# Swapping side chains on a minibinder for isoleucyl-tRNA synthetase

The target, isoleucyl-tRNA synthetase from Rhodobacterales (possibly a single domain of it): MDDLDQKILAALAADSSTSTSRLGRRFKVARSTVQARIERMERSGVIAGYTVKLGQAMSVRRVRATVLIGAESRAQAAIVARLKAMPEVEALHTTMGRMAMIVQIAADSTEMLDEVLDRIGQVPGITETDSMIHLSTKFDRAT

The starting binder, 64 residues long: SLSKEAKEFLRILLRRYENGKPKFPIVGIRVDEDGNIYITHKNVPFTEELRKRIISELKELLAQ

This is the structural model for those sequences.
């Protein structure tokens, strides 16, 4: 990966909607060169994909929580797969502590948050959760 | 002190614990001095003793 690739990647990381024409002008290369570099980075997995950031209006009423999950160690892979299928679970990390996993959840309402926590607890192998309910999100650079 | 949103959430939990039988029950609720709510659930039977204790804890928190 060369200097041009790194510049293109940094620009897309800051604003993935930036056009190849604009990147070509910015970096003084042909638009087709930019497009070929992006396509190569997608094929190789340097760029794993793209996402959207939801606007403030969509997220004003969403209720979020950080959840620590205690689970049977042999069930962890199956739990990860089950939680990955739940759109309300926005991130999952394994931990080095007694609680095996940490997840970030978002729900459309307080009643939905309670349902999400209940569904998490019904996944086989989960023994306990410890949740911190968020008041508001002041900023979020990740998706 | 608890925010309006936090009180709304606790009221929803209170109604659920007065009227329902959760399969993955709350076993503890704590609010720190900054107003953050921490909730612990465990995979244990939902007994009437647990129901009464959690309802009492929720009512105490809402009375603040």
């Amino acid at each position: 990966m060369d200097d041009l690739d790194q510049k293109i990647l940094a620009a897309l990381a800051a604003d993935s909607s930036t056009s190849t024409s604009r990147l070509g002008r910015r970096f003084k290369v042909a638009r087709s060169t930019v497009q070929a570099r992006i396509e190569r980075m997608e094929r190789s997995g340097v760029i794993a994909g793209y996402t959207v950031k939801l606007g403030q209006a969509m997220s004003v009423r969403r209720v979020r929580a950080t959840v620590l999950i205690g689970a049977e160690s042999r069930a962890q892979a199956a739990i990860v797969a089950r939680l990955k299928a739940m759109p309300e679970v926005e991130a999952l990390h394994t931990t080095m502590g007694r609680m095996a996993m940490i997840v970030q959840i978002a729900a459309d309402s307080t009643e939905m948050l309670d349902e999400v926590l209940d569904r998490i607890g019904q996944v086989p192998g989960i023994t306990e959760t410890d949740s911190m309910i968020h008041l508001s999100t002041k900023f979020d650079r990740a998706t | 002190s608890l925010s309006k949103e936090a009180k709304e959430f606790l009221r929803i939990l209170l109604r659920r614990y007065e009227n329902g039988k959760p399969k993955f029950p709350i076993v503890g609720i704590r609010v720190d001095e900054d107003g953050n709510i921490y909730i612990t659930h465990k995979n244990v039977p939902f007994t009437e003793e647990l129901r009464k204790r959690i309802i009492s804890e929720l009512k105490e928190l809402l009375a603040q």

The site combined an exposed target strand, roughly T127 to I133, with a neighbouring helix bearing T110, L117 and the acidic E111, D114 and D118. The binder paired with that strand through backbone hydrogen bonds from I37, I39 and H41 in its second strand and N43 just beyond. Its first helix set F9, I12, L13 and R16 against the target helix, while a loop supplied F24.

Nothing was measured in a lab: every structure and outcome here was computed. Each design was made from, and compared with, the best so far, called the incumbent. Swaps came in pairs, so their separate effects could only be inferred.

## K23A/T40K

Binder loop residue K23 grazed target D118 and Q122, and strand residue T40 hydrogen-bonded to target D130. With K23A/T40K, the binder was predicted to hold the target about as firmly, and the start remained the incumbent. A23 kept the faint contacts, while K40 formed salt bridges with target E128 and D130. Surface charge pairs compete with water, which may explain the lack of gain.

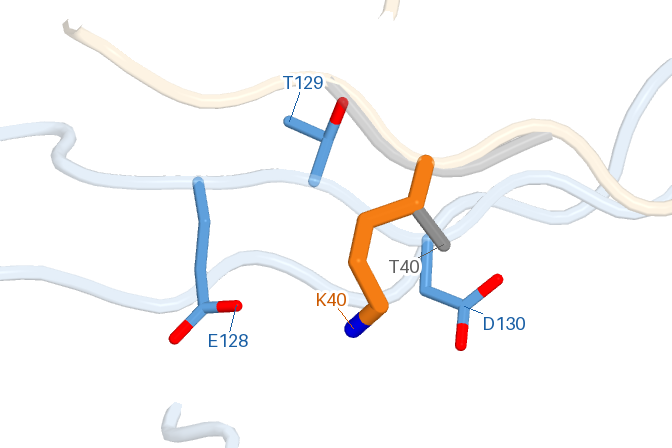
T40K near target E128, T129 and D130, with the old side chain gray, the new one orange and target residues blue. Only one of the repeated predictions is pictured each time, with dashes for its possible hydrogen bonds; the description keeps to bonds found in a majority of the models.

## F24R/K42A

Binder F24 lay against target G121, E128 and T129, and strand residue K42 also leaned on E128. Versus the incumbent, F24R/K42A was predicted to bind far worse. No reliable pose emerged, so contacts could not show whether losing the ring or the lysine mattered more.

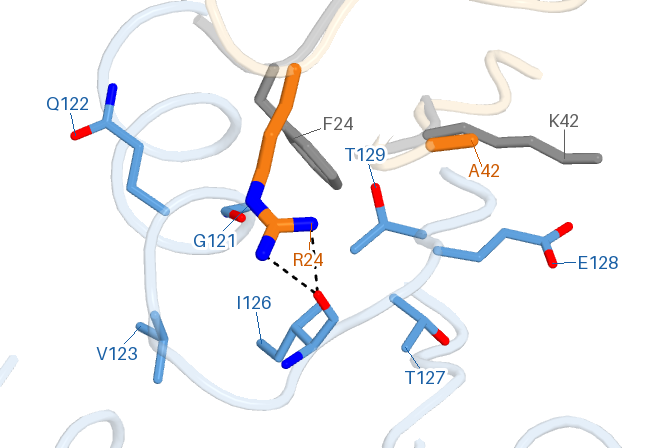
F24R/K42A with target G121 to V123 and I126 to T129.

## N36L/Y38I

On the binder's pairing strand, N36 brushed target M132 and Y38 rested against it. Under N36L/Y38I, computed affinity fell steeply. The complex could not be modelled with confidence, leaving the cause open. Placing aliphatic side chains near a methionine was evidently not enough.

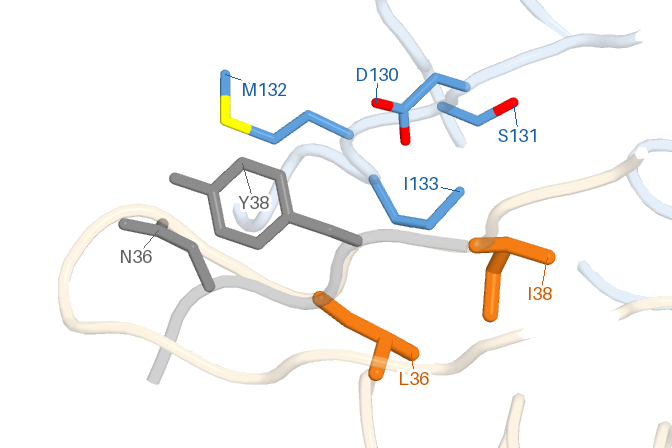
N36L/Y38I laid onto the earlier design's pose, beside target D130 to I133.

## I12N/F24N

Binder I12 sat on target T110 and E111, helix against helix, while F24 covered target G121, E128 and T129. Following I12N/F24N, the target was expected to be bound worse than by the incumbent. N12 only skimmed its partners, and N24 kept just G121. Both asparagines probably covered less surface than the hydrophobic residues they replaced.

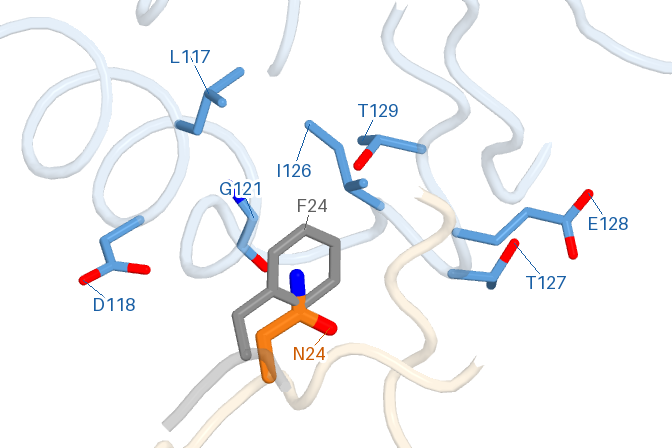
F24N among target L117, D118, G121 and I126 to T129.

## R16K/T40H

Binder R16 lay against target D114 in a salt bridge, and T40 hydrogen-bonded to target D130. With R16K/T40H, the modelled binder held the target more firmly and became the incumbent.

K16 bridged both D114 and D118 on the target helix. H40 packed against target E128 and hydrogen-bonded to it and to the T129 backbone. Either swap could have improved the match to this acidic surface.

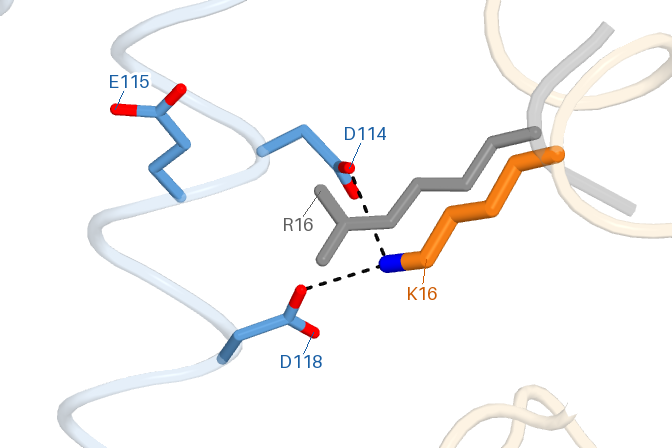
R16K beside target D114, E115 and D118.

## D34E/N36M

In the new incumbent, neither loop residue D34 nor strand residue N36 touched the target steadily. D34E/N36M was predicted to bind better than that incumbent, and both swaps were carried forward.

M36 settled on target M132, while E34 only grazed target L135. Binder I39 and H41 also picked up packing on target I133 and L117, respectively. A flexible, nonpolar methionine plausibly helped seat the strand, though E34 may have contributed.

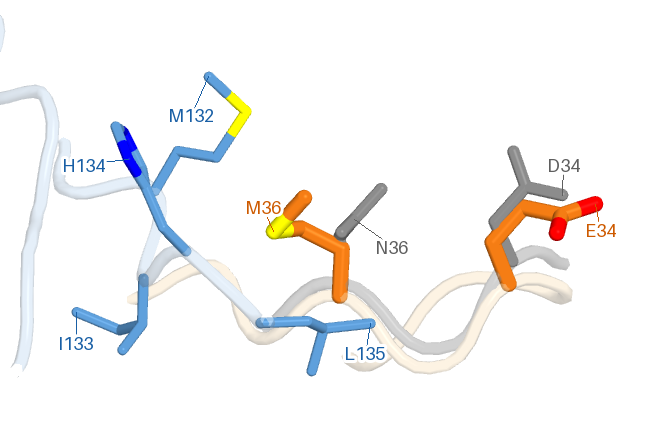
D34E/N36M alongside target M132 to L135.

## G35L/I37D

Binder G35 lightly touched target L135, and I37 met target I133 through both backbone hydrogen bonding and packing. Under G35L/I37D, predicted affinity dropped sharply. There was no trustworthy pose to inspect. Aspartate is a poor strand former and a poor partner for isoleucine, and leucine may not have fitted where glycine began the strand.

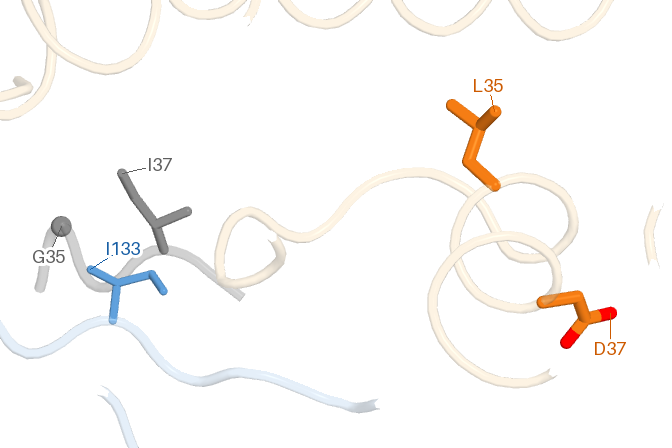
G35L/I37D laid onto the earlier design's pose, next to target I133.

## F24A/H41N

Binder F24 spanned target G121, E128 and T129, while H41 rested on target L117 and paired with the T129 backbone. Following F24A/H41N, the target was expected to be bound less well. A24 reached only G121, N41 kept only the backbone bond, and binder K42 lost its packing on target E128. Thinner packing at this end of the interface was the likely cost.

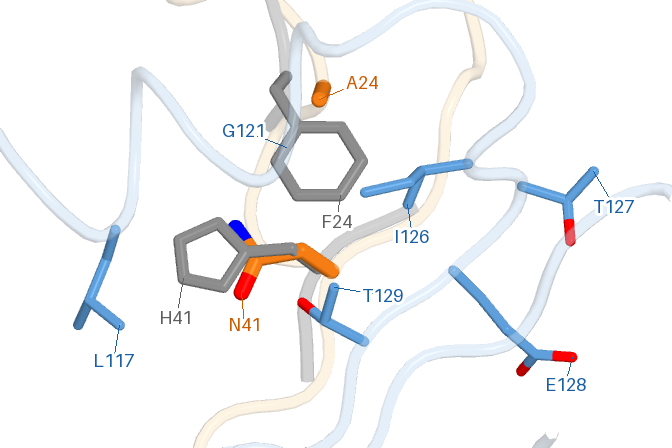
F24A/H41N with target L117, G121 and I126 to T129.

## K16R/G35I

Binder K16 bridged target D114 and D118, and G35 just reached target L135. With K16R/G35I, the binder was predicted to hold the target far less firmly, and it could not be placed reliably. Arginine had been accommodated in the starting design, so suspicion fell more on replacing the glycine with a bulky residue.

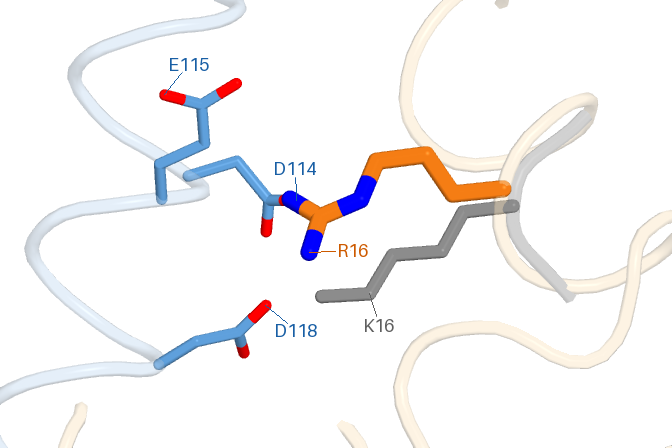
K16R laid onto the earlier design's pose, near target D114, E115 and D118.

## I12Q/Y38N

Binder I12 contacted target T110 and E111, and Y38 lay on target M132. Versus the incumbent, I12Q/Y38N bound about equally well in the prediction and was not kept.

Q12 preserved the packing and added hydrogen bonds to T110, and N38 still reached M132. However, binder F9 lost target L113, and H40 lost some contact with target E128 and T129. Gains and losses may have cancelled.

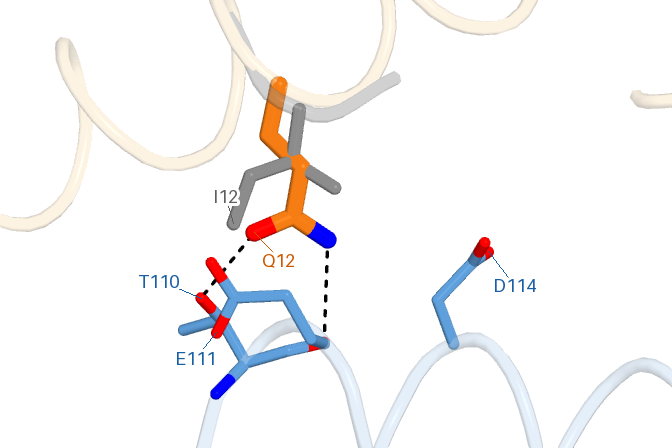
I12Q against target T110, E111 and D114.

## F24R/I37E

Binder F24 lay over target G121, E128 and T129, and I37 paired with and packed against target I133. Under F24R/I37E, modelled affinity went far down.

R24 touched G121 and hydrogen-bonded to the target backbone there and at I126. E37 kept the I133 contacts, but binder M36 and H41 came off target M132 and L117. The new bonds apparently could not repay putting charges at hydrophobic positions.

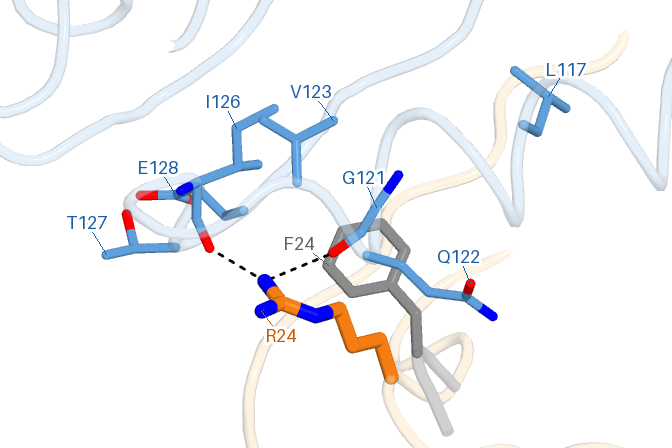
F24R among target L117, G121 to V123 and I126 to E128.

## Y38M/H41R

Along the binder strand, Y38 touched target M132 and H41 touched target L117. Following Y38M/H41R, the target was expected to be bound far worse.

Both new residues kept those partners, and R41 added a salt bridge to target D114. Elsewhere, binder F9 lost target L113, I39 lost target I133, and H40 lost its bond to the target T129 backbone. Accommodating the long arginine may have disturbed the wider interface.

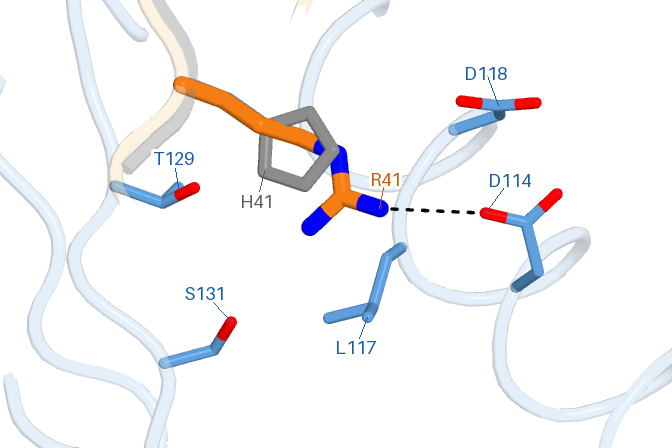
H41R with target D114, L117, D118, T129 and S131.

## K16R/H41I

Binder K16 paired with target D114 and D118, while H41 met target L117 and T129. With K16R/H41I, the binder's predicted hold was much weaker. No dependable pose was available to explain it. Since the start had tolerated R16, a poor fit of branched isoleucine at position 41 seemed the likelier cause.

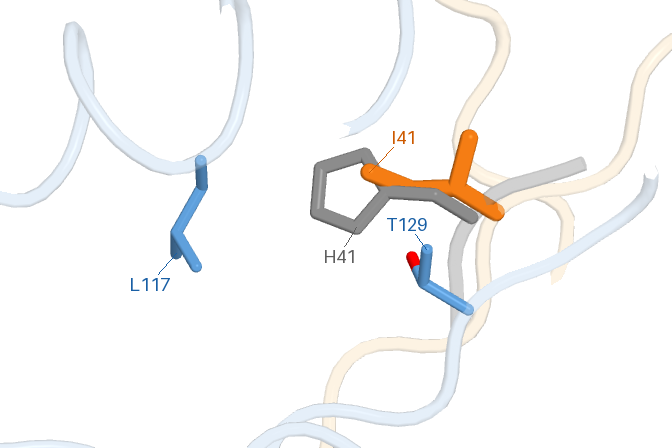
H41I beside target L117 and T129.

## K16N/H41D

This design also replaced the binder's lysine at target D114 and D118 and its histidine on target L117. Versus the incumbent, K16N/H41D was predicted to bind far worse.

N16 made a hydrogen bond to D114 in place of the salt bridges, and D41 kept only backbone pairing with target T129. Binder K42 lost target E128, although R15 and K23 gained contacts with target E111 and Q122. Removing a positive charge and adding a negative one probably suited this acidic site badly.

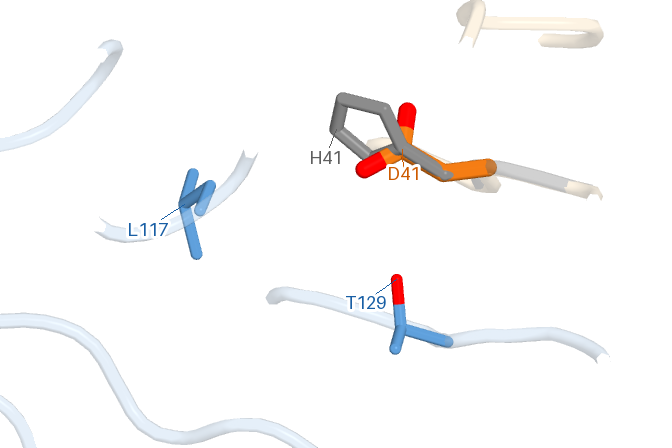
H41D beside target L117 and T129.

## H40K/H41N

Binder H40 engaged target E128, D130 and the T129 backbone, and H41 lay on target L117. Under H40K/H41N, computed affinity held roughly steady, and the incumbent stayed.

K40 formed a salt bridge with D130, while N41 kept its backbone bond but left L117. Binder K42 lost target E128, whereas E8 and F24 gained target T110 and T127. Packing on L117 thus appeared dispensable here, hinting that F24A had driven the earlier F24A/H41N loss.

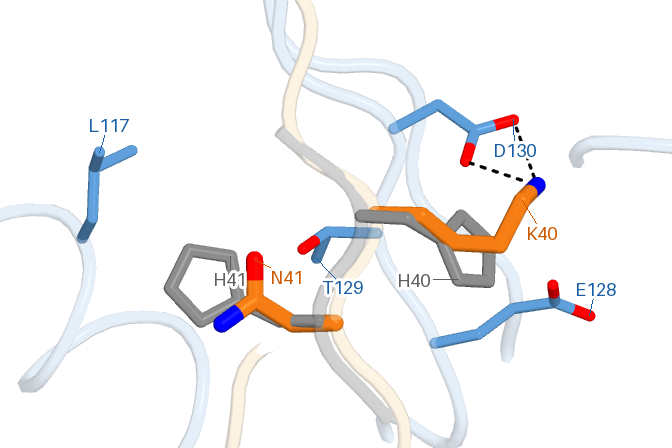
H40K/H41N with target L117 and E128 to D130.

## F24L/M36L

Binder F24 covered target G121, E128 and T129, and M36 lay on target M132. Following F24L/M36L, the target was expected to be bound worse than by the incumbent. L24 retained only G121, and binder H41 lost target L117. L36 extended to target H134 and L135, and other contacts appeared elsewhere, but these seemingly did not make up for the missing ring.

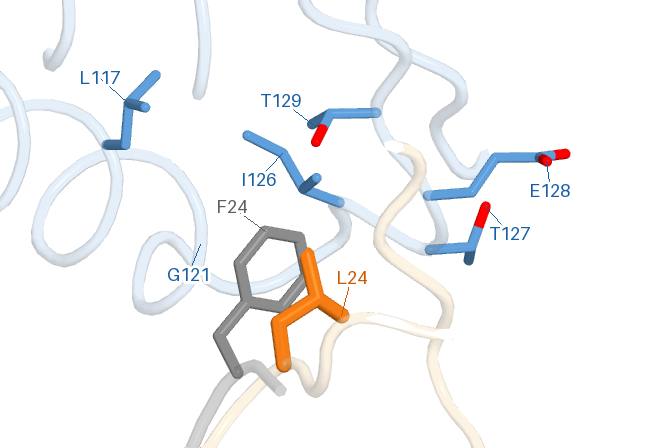
F24L among target L117, G121 and I126 to T129.

## F24M/M36N

Again the swaps replaced the binder's ring over target G121, E128 and T129 and its methionine on target M132. With F24M/M36N, the modelled binder held the target less firmly.

M24 reached target G121 and I126 to E128, but not T129. N36 left M132, and binder I39 and H41 lost packing on target I133 and L117, reversing the gains seen with D34E/N36M. Despite new contacts elsewhere, either swap could have been responsible.

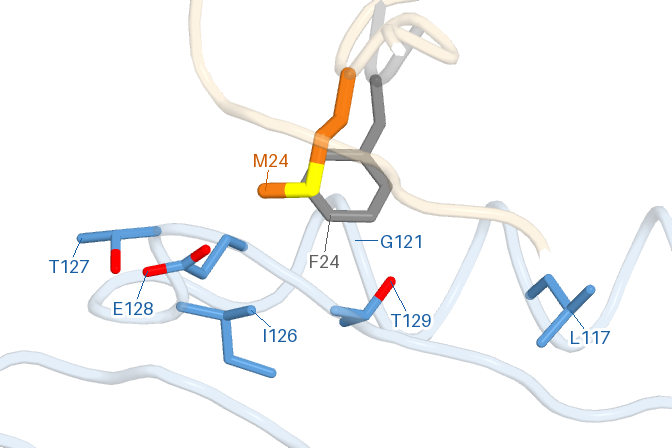
F24M among target L117, G121 and I126 to T129.

## F24Y/H41L

Binder F24 and H41 both met target T129, with F24 also on target G121 and E128 and H41 on target L117. Versus the incumbent, F24Y/H41L was predicted to bind much worse. The pose was too uncertain to show whether the added hydroxyl, the leucine or both were at fault.

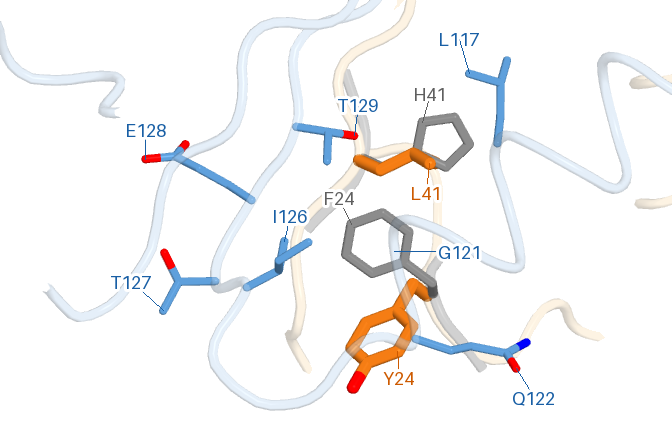
F24Y/H41L with target L117, G121, Q122 and I126 to T129.

## K4E/E5L

Near the start of the binder's first helix, K4 had no lasting target contact and E5 grazed target R61. Under K4E/E5L, predicted affinity went up, making this design the incumbent.

L5 packed against target V63 and T110, while E4 stayed clear of the interface. Binder H40 lost its packing on target E128 and its bond to the T129 backbone. Leucine plausibly extended the nonpolar contact surface, though its effect was not separated from that of K4E.

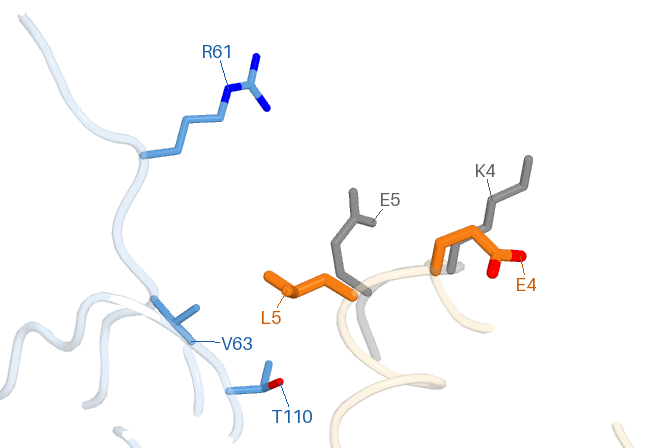
K4E/E5L near target R61, V63 and T110.

## K4E/E5L/R16K/D34E/N36M/T40H together

The last incumbent was the best design overall. It had a confidently modelled interface and was predicted to bind far better than the start.

Its sequence: SLSELAKEFLRILLRKYENGKPKFPIVGIRVDEEGMIYIHHKNVPFTEELRKRIISELKELLAQ

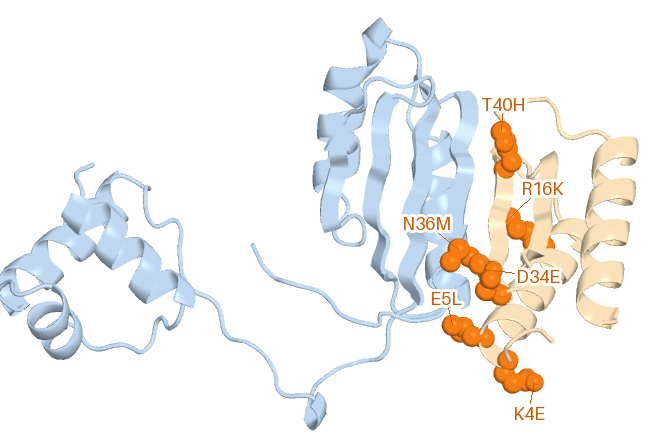
The whole final complex, with the target pale blue, the binder pale orange and side chains that differ from the start as orange spheres.

## What this target wanted from a binder

The predictions favored a binder strand paired with target T127 to I133 through the backbones of I37, I39, H41 and N43. Near target M132 and I133, they favored nonpolar side chains, M36 and I37. Facing target E128 and D130, binder position 40 accepted hydrogen-bond donors, with histidine in the best design. Position 41 accepted histidine or, alongside K40, asparagine, both compact and polar.

On the binder helix, the predictions favored L5 and F9 against the patch around target V63, T110 and L113, and K16 between target D114 and D118. Binder positions 12 and 38 had some latitude, tolerating glutamine and asparagine together. In the loop, phenylalanine was preferred at 24: every design that replaced it fared worse, although each also carried another swap.

The predictions disfavored designs with bulk at binder G35, an acid at 37, or arginine, aspartate, isoleucine or leucine at 41. They also argued against accepting an extra salt bridge or hydrogen bond at the cost of packing elsewhere in the interface.